# Design review: a nanobody against a nitrite reductase small subunit

Target, the small subunit of NAD(P)H nitrite reductase from Verrucomicrobiota (possibly one domain of it): MKKVAQTPFNKICEMNDIPHNAGVCALVDGKQIALFRIGDENELYAISNYDPFSKANVISRGIVGTMGEIPKVASPIYKQQFNLTNGQCIDNPKVSIPTYPIREQGGVVYVSAIENC

Starting nanobody (VHH): EVQLLESGGGLVQPGGSLRLSCAASGRSRRLYAMGWFRQAPGKGREFVATIIRILGTTYYGDSVKGRFTISRDNSKNTAYLQMNSLRAEDTAVYYCAAIRHNTGVLDPEEFYDYWGQGTQVTVSS

Predicted structure:
Amino acid sequence: MKKVAQTPFNKICEMNDIPHNAGVCALVDGKQIALFRIGDENELYAISNYDPFSKANVISRGIVGTMGEIPKVASPIYKQQFNLTNGQCIDNPKVSIPTYPIREQGGVVYVSAIENC
Amino acid sequence: EVQLLESGGGLVQPGGSLRLSCAASGRSRRLYAMGWFRQAPGKGREFVATIIRILGTTYYGDSVKGRFTISRDNSKNTAYLQMNSLRAEDTAVYYCAAIRHNTGVLDPEEFYDYWGQGTQVTVSS
Repeated sequence: MKKVAQTPFNKICEMNDIPHNAGVCALVDGKQIALFRIGDENELYAISNYDPFSKANVISRGIVGTMGEIPKVASPIYKQQFNLTNGQCIDNPKVSIPTYPIREQGGVVYVSAIENC
Repeated sequence: EVQLLESGGGLVQPGGSLRLSCAASGRSRRLYAMGWFRQAPGKGREFVATIIRILGTTYYGDSVKGRFTISRDNSKNTAYLQMNSLRAEDTAVYYCAAIRHNTGVLDPEEFYDYWGQGTQVTVSS
């Protein structure tokens, strides 16, 4: 687990720039990162925009939902579902995509391009 | 707003055990992680343990690893810290803390969004 003493977070957008229960793609230090704002408490998630099944940068256009308490997104191409908390494909647990650190402060969203472990 | 309420502190002999609880009010809130820090007199606040709510993954400070166990009950929005083999150096005020979003690292106190009032743990013969 890396220390945060170095400023790894980039100011990306305002919370309201991310549509409610949907996502947008952000370019963070050259990486396409899908950002999602979910639920009545504005839960934020940051995950790779690259869908390894369709080999396209489309995850931000996916349909969000939940499986029990697990927040998820379904890719728009082949409908593979990814757990937003850890990037694991729900239907094929051997496949995962990276997630990224995310914070909100004063209505502003910050994201790091350093992948979560 | 989320409020954190600790309980379970007290006086215990060396080698003894205590179990702390931390209940989060505001049931609709989805916290990423809940955990504990502690502060002994004259010292800075030290990371003790945290648990990721949905995943169940646990993290421990080096000084407590092997002796303390963190767990949670998601239906009650509550985290528990089982403290075994207590030593005099474990004497501190224990603060429950919670993070809203995955910040990538879980031991820096500046990433914790909510804090409890603290509960005193005293280990003395």

Residues are numbered sequentially along each chain, not by an antibody scheme. All structures and binding effects described here were computed, and none was measured.

## The site

The starting binder met an acidic surface. In CDR1, the backbone of R29 and R30 hydrogen-bonded to target E41, and R30 formed a salt bridge with target E43. In CDR2, R53 paired with target E69 and L55 rested on target N86. CDR3 lay along target I102, R103 and E104 and reached toward the target's N-terminus. Each variant was made from the working design, meaning the best so far, and compared with it.

## CDR3 and the target strand around R103

Consider E110D with F111Y. Binder E110 grazed target R103, while F111 packed against target V4, F9 and R103. Predicted affinity was essentially unchanged, and the starting sequence remained the working design. Y111 stayed on target F9 and R103 and hydrogen-bonded to the backbone of target T7, but binder Y59, V105 and L106 left target M1. The gains and losses may have cancelled.

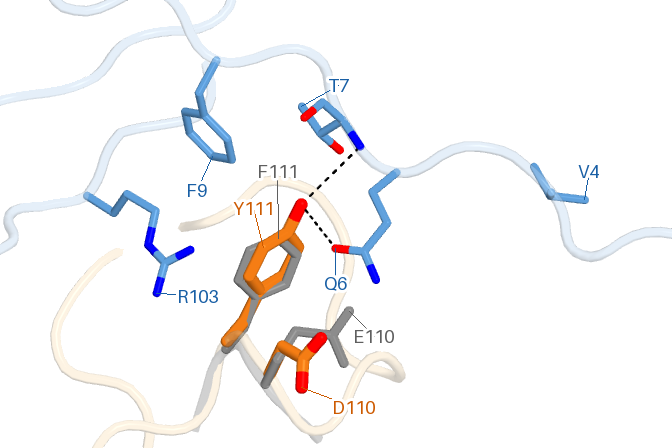
F111Y and E110D near target V4, T7, F9 and R103, with old side chains gray, new ones orange and target residues blue. The close-ups each come from a single predicted structure, whose polar contacts are dashed; the text follows the consensus of the predictions, so the two can differ.

Binder G104 lay at the fringe of target M1, P101 and N116, and binder P108 packed on target V4. When G104D and P108R were introduced, predicted binding was greatly weakened, and both were dropped. No reliable bound structure emerged. Glycine allows backbone angles that other residues resist and proline restrains a loop, so either mutation could have reshaped CDR3.

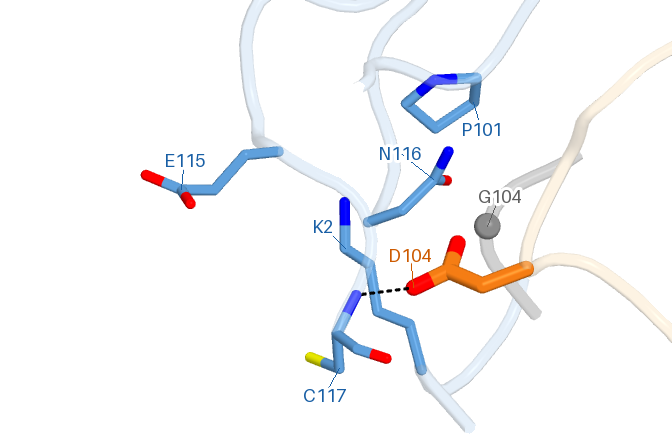
G104D with target K2, P101, E115 and N116.

I52T and H101Y were examined next. Binder I52 had no lasting target contact, whereas H101 packed on target E43, L44 and I102 and hydrogen-bonded to the L44 backbone. Modelled binding was enhanced, and the pair entered the working design. Y101 kept that packing, extended it to target R103 and E104, and hydrogen-bonded to the backbone of target N42 instead. Binder R30 also gained a salt bridge with target E69. The larger ring plausibly filled the space better, but T52, though still out of contact, may have contributed.

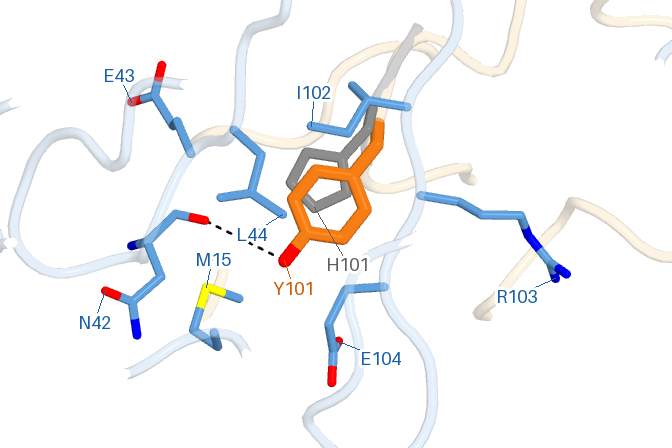
H101Y among target N42, E43, L44, I102, R103 and E104.

R100Y was combined with G104A. Binder R100 held target E104 through a salt bridge and a hydrogen bond to its backbone, while binder G104 skimmed target P101 and N116. Together, the mutations appeared to strongly disfavor binding in the prediction and were discarded. The complex could not be modelled with confidence. Losing the charge pair, losing the glycine, or both could have been responsible.

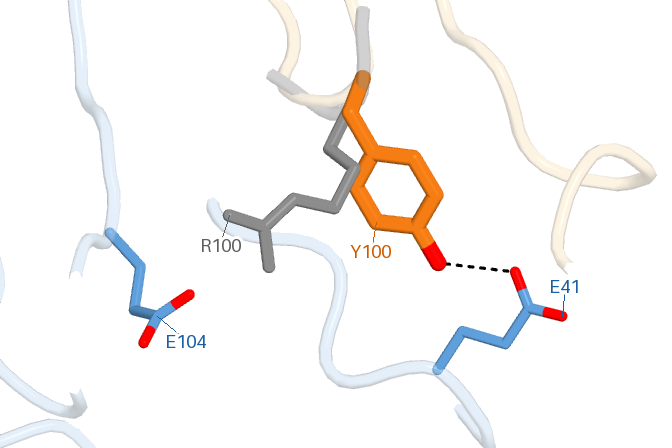
R100Y with target E41 and E104.

Binder T103 packed on target R103, and binder E110 lightly touched target V4 and R103. The T103E, E110K variant lost predicted affinity and was set aside. E103 formed a salt bridge with target R103, and K110 made no steady contact. The binder also shifted, costing R30 its backbone bond to target E41 and its hold on target E43, although it picked up target E104. The new ion pairs apparently did not repay the disruption.

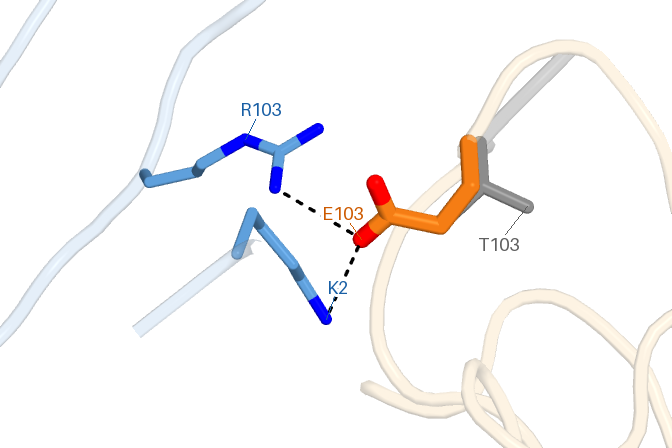
T103E with target K2 and R103, the old binder laid onto the new pose.

Consider T103N with E110D, at the same two positions beside target R103. Predicted affinity was sharply lowered, and neither was kept. N103 left target R103 and only brushed target P101 and N116. The binder moved, L55 traded target N86 for I70, and R100 lost its bond to the backbone of target E104. E110D had been tolerated alongside F111Y, which cast more suspicion on the asparagine without isolating it.

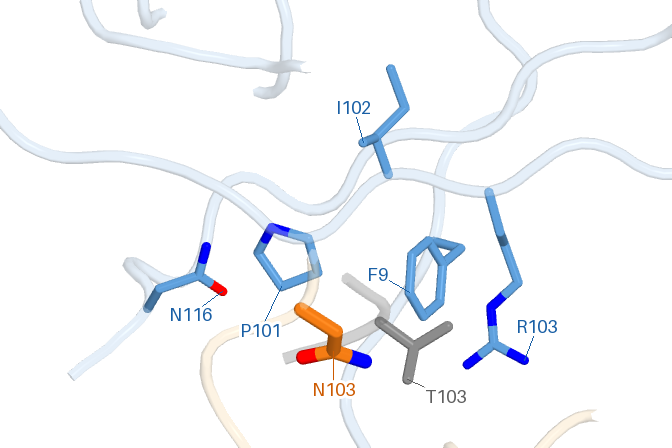
T103N with target F9, P101, I102, R103 and N116.

## The CDR2 edge and the middle of CDR3

Binder R53 formed a salt bridge with target E69, and I54 packed on target I70, P71 and T85. When R53H and I54L were introduced, predicted binding was weakened, so the working design stood. H53 found no stable partner, L54 only grazed target E69 and T85, and binder R29 and R30 lost their backbone bonds to target E41. Histidine is shorter than arginine and mostly uncharged, and leucine branches differently from isoleucine, so either could have loosened this edge.

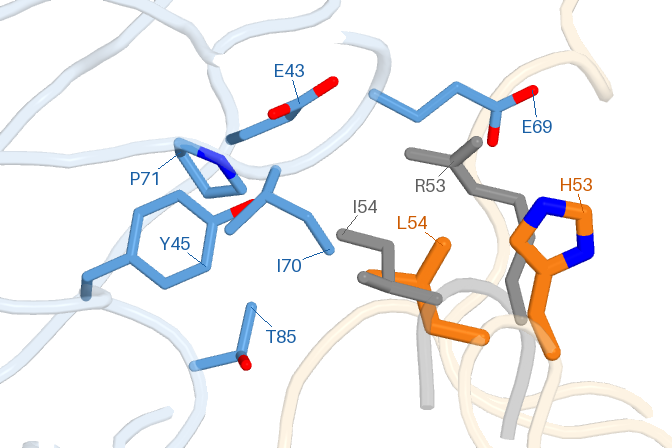
R53H and I54L with target E43, E69, I70, P71 and T85.

Here G104L was examined with D107E. Binder G104 made only slight contact with target P101 and N116, as did binder D107 with target K2. Computed binding was severely diminished, and the pair was rejected. Again there was no trustworthy placement of the binder. Aspartate, alanine and leucine at binder position 104 had all given this result, suggesting that the loop needed glycine's flexibility or small size, though each came with a second mutation.

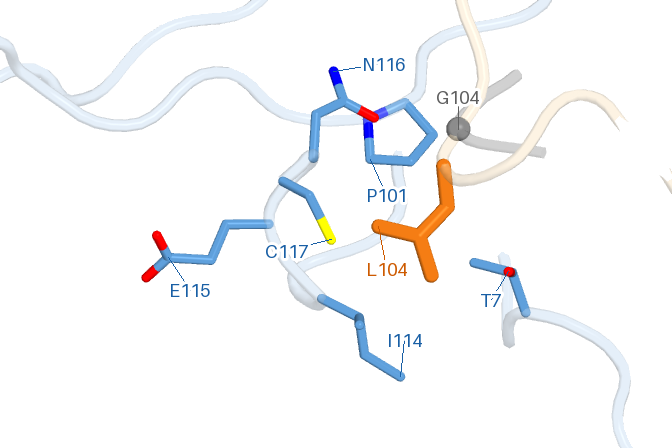
G104L with target T7, P101, I114, E115 and N116.

T103S removed a methyl group from the binder residue packed on target R103. Taken on its own, it appeared to be binding-neutral in the prediction and was not adopted. S103 lightly touched target F9 and P101 through R103, while binder R100 switched its salt bridge from target E104 to E41. A small hydroxyl side chain seemed sufficient here, whereas the variants carrying the larger glutamate or asparagine had shifted the binder.

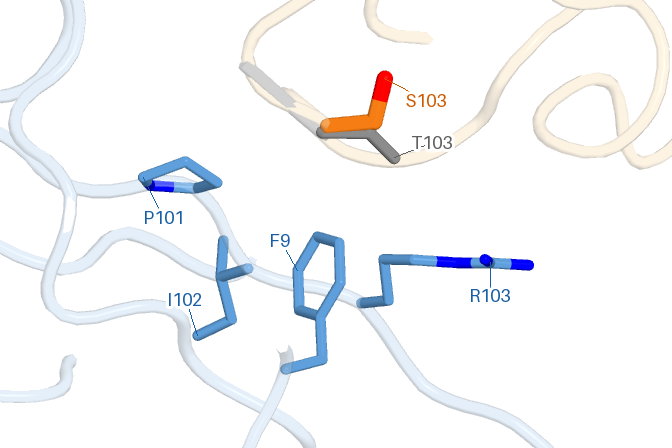
T103S with target F9, P101, I102 and R103.

Binder S28 sat just within reach of target E41, and L55 packed on target N86. The S28N, L55K variant lost a great deal of predicted affinity and was abandoned. N28 packed on target E41, but K55 had no consistent contact. Binder R30 also lost its packing on target E41, and I54 its packing on target P71. Lysine may have been a poor match for the surface around target N86, although N28 could also have displaced R30.

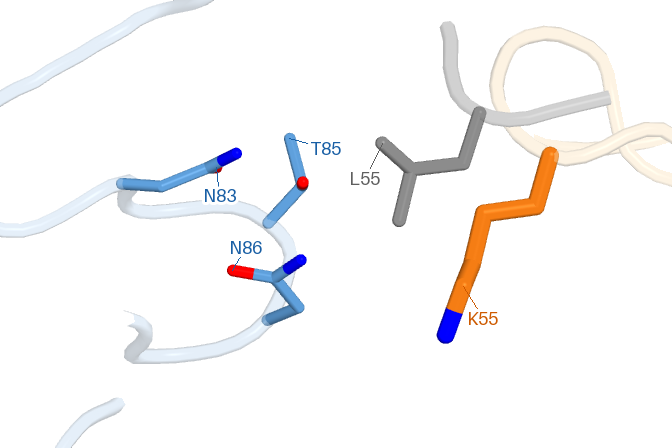
L55K with target N83, T85 and N86.

Consider Y59G with N102D. Binder Y59 no longer had a steady target contact, and binder N102 shared a backbone-to-backbone hydrogen bond with target I102. Predicted affinity was lowered, and the mutations were left behind. D102 preserved that bond and added one to target N116, so the contacts did not explain the decline. Removing the tyrosine may have unsettled the nanobody, or the new charge may have been costly to shield from water.

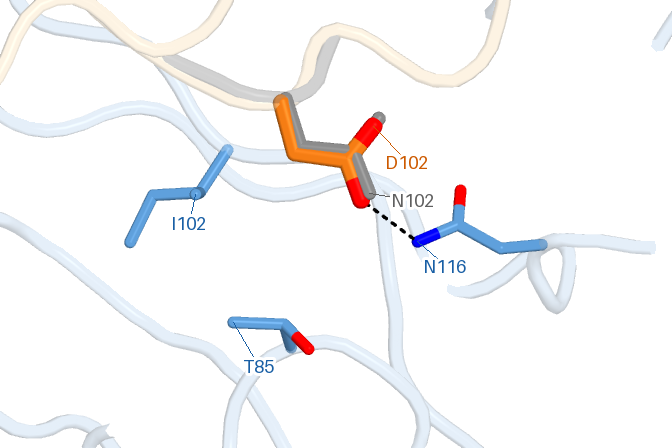
N102D with target T85, I102 and N116.

Binder N102, bonded to the backbone of target I102, was also mutated alongside V105, which grazed target T7. When N102D and V105P were introduced, modelled binding was weakened substantially, and neither was retained. D102 made the same two bonds as before and P105 still grazed target T7, but binder Y101 lost its packing on target I102. Proline may have distorted the loop, and N102D, common to two declines, was also suspect.

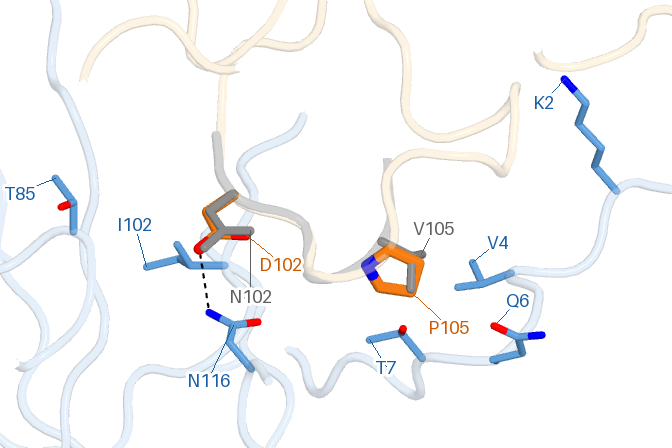
N102D and V105P with target K2, V4, T7, I102 and N116.

## Arginines facing the target's glutamates

Here R53H was examined with L106I. Binder R53 was paired with target E69, while L106 had no persistent contact. Predicted binding was greatly diminished, and the working design was unchanged. H53 barely reached target E69 and I106 stayed off the target. Binder R30 lost its own bridge to target E69, and both CDR1 backbone bonds to target E41 disappeared. Those bonds vanished in both R53H variants, suggesting that the arginine helped position the neighboring loop.

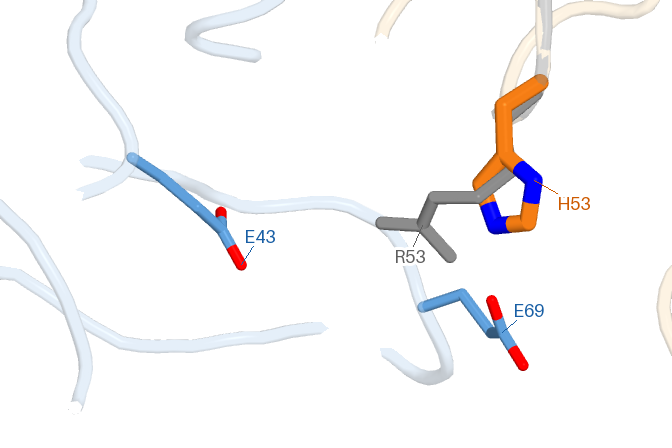
R53H with target E43 and E69.

R100V replaced the binder arginine that gripped both the side chain and backbone of target E104. Taken on its own, it appeared to disfavor binding in the model and was not kept. V100 made no steady contact, and CDR1 lost its backbone bonds to target E41, although binder R27 gained a salt bridge there. Position 100 probably needed a long, positive side chain to reach a glutamate. The complex could still be modelled without the arginine, a further hint that G104A had mattered in the R100Y variant.

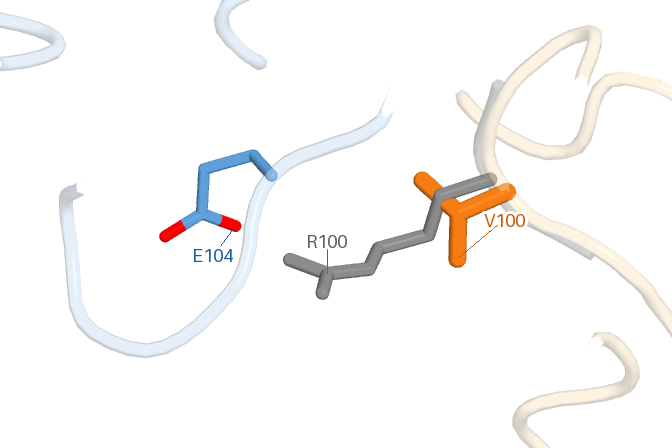
R100V with target E104.

## The CDR2 tip and binder position 101

L55E placed a carboxylate where the binder's leucine had packed on target N86. This variant gained predicted affinity and became the working design. E55 hydrogen-bonded to target N83 and T85. Their amide and hydroxyl groups can donate hydrogen bonds, which probably suited glutamate, an acceptor, better than leucine or the lysine tried earlier. Although much of the site was acidic, this corner was polar and uncharged.

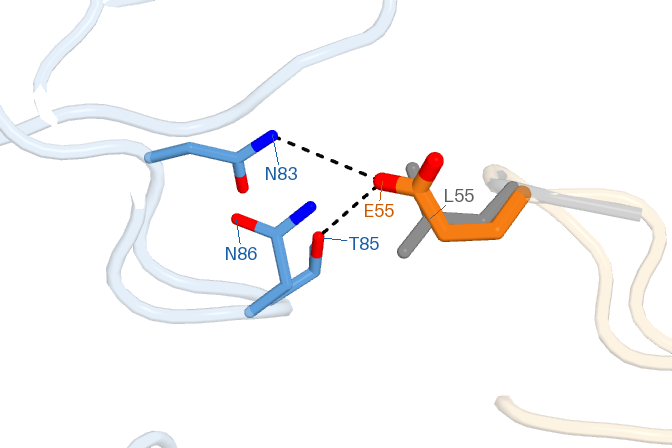
L55E with target N83, T85 and N86.

Consider G56R with Y101F. Binder G56 had no steady contact, while Y101 hydrogen-bonded to the backbone of target N42 and packed on target E43, L44, I102, R103 and E104. Predicted affinity was raised, and both mutations were carried forward. F101 gave up the hydrogen bond and the target E104 contact but kept the rest, suggesting that the ring mattered more than its hydroxyl. R56 made no lasting contact, yet nearby E55 gained a bond to target N86 and I54 moved from target P71 to E69. Arginine may have adjusted the loop or complemented the target's negative charge, but the two mutations' effects could not be separated.

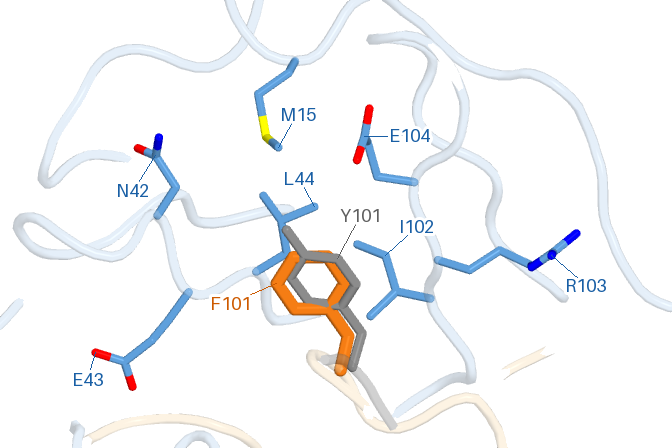
Y101F among target N42, E43, L44, I102, R103 and E104.

## The resulting design

The best design overall differed from the start by I52T, L55E, G56R and H101F. It was predicted to bind far better, with a confidently modelled interface.

Final sequence: EVQLLESGGGLVQPGGSLRLSCAASGRSRRLYAMGWFRQAPGKGREFVATITRIERTTYYGDSVKGRFTISRDNSKNTAYLQMNSLRAEDTAVYYCAAIRFNTGVLDPEEFYDYWGQGTQVTVSS

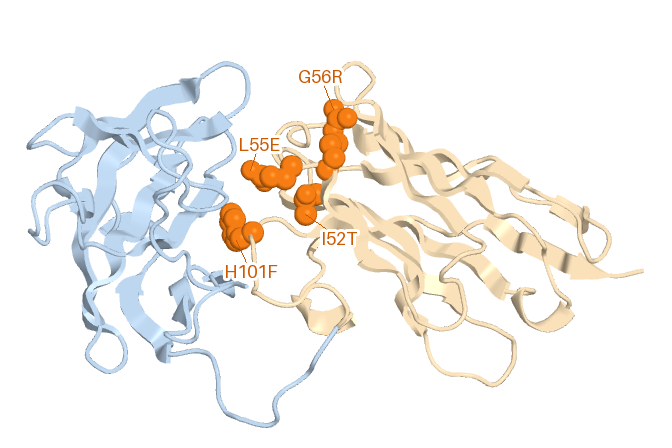
The whole final complex, with the target pale blue, the binder pale orange and side chains that differ from the start as orange spheres.

## What this target wants

The predictions favored arginines at binder positions 30 and 53 facing target E43 and E69, and at 100 facing target E104, with the CDR1 backbone bonded to target E41. They favored a six-membered aromatic ring at binder position 101, against target E43, L44, I102 and R103, and glutamate at binder position 55, accepting hydrogen bonds from target N83, T85 and N86. Binder N102 paired with the backbone of target I102, and I54 packed near target T85. Phenylalanine or tyrosine at binder position 111 covered target F9 and R103, and threonine or serine served at 103.

The predictions argued against replacing binder G104, R53 or R100, enlarging T103, or introducing D102, K55 or P105, though of these only R100V was tested alone. Several variants gained a hydrogen bond or salt bridge and were still predicted to bind less well, so a new contact is best judged by whether the surrounding ones survive.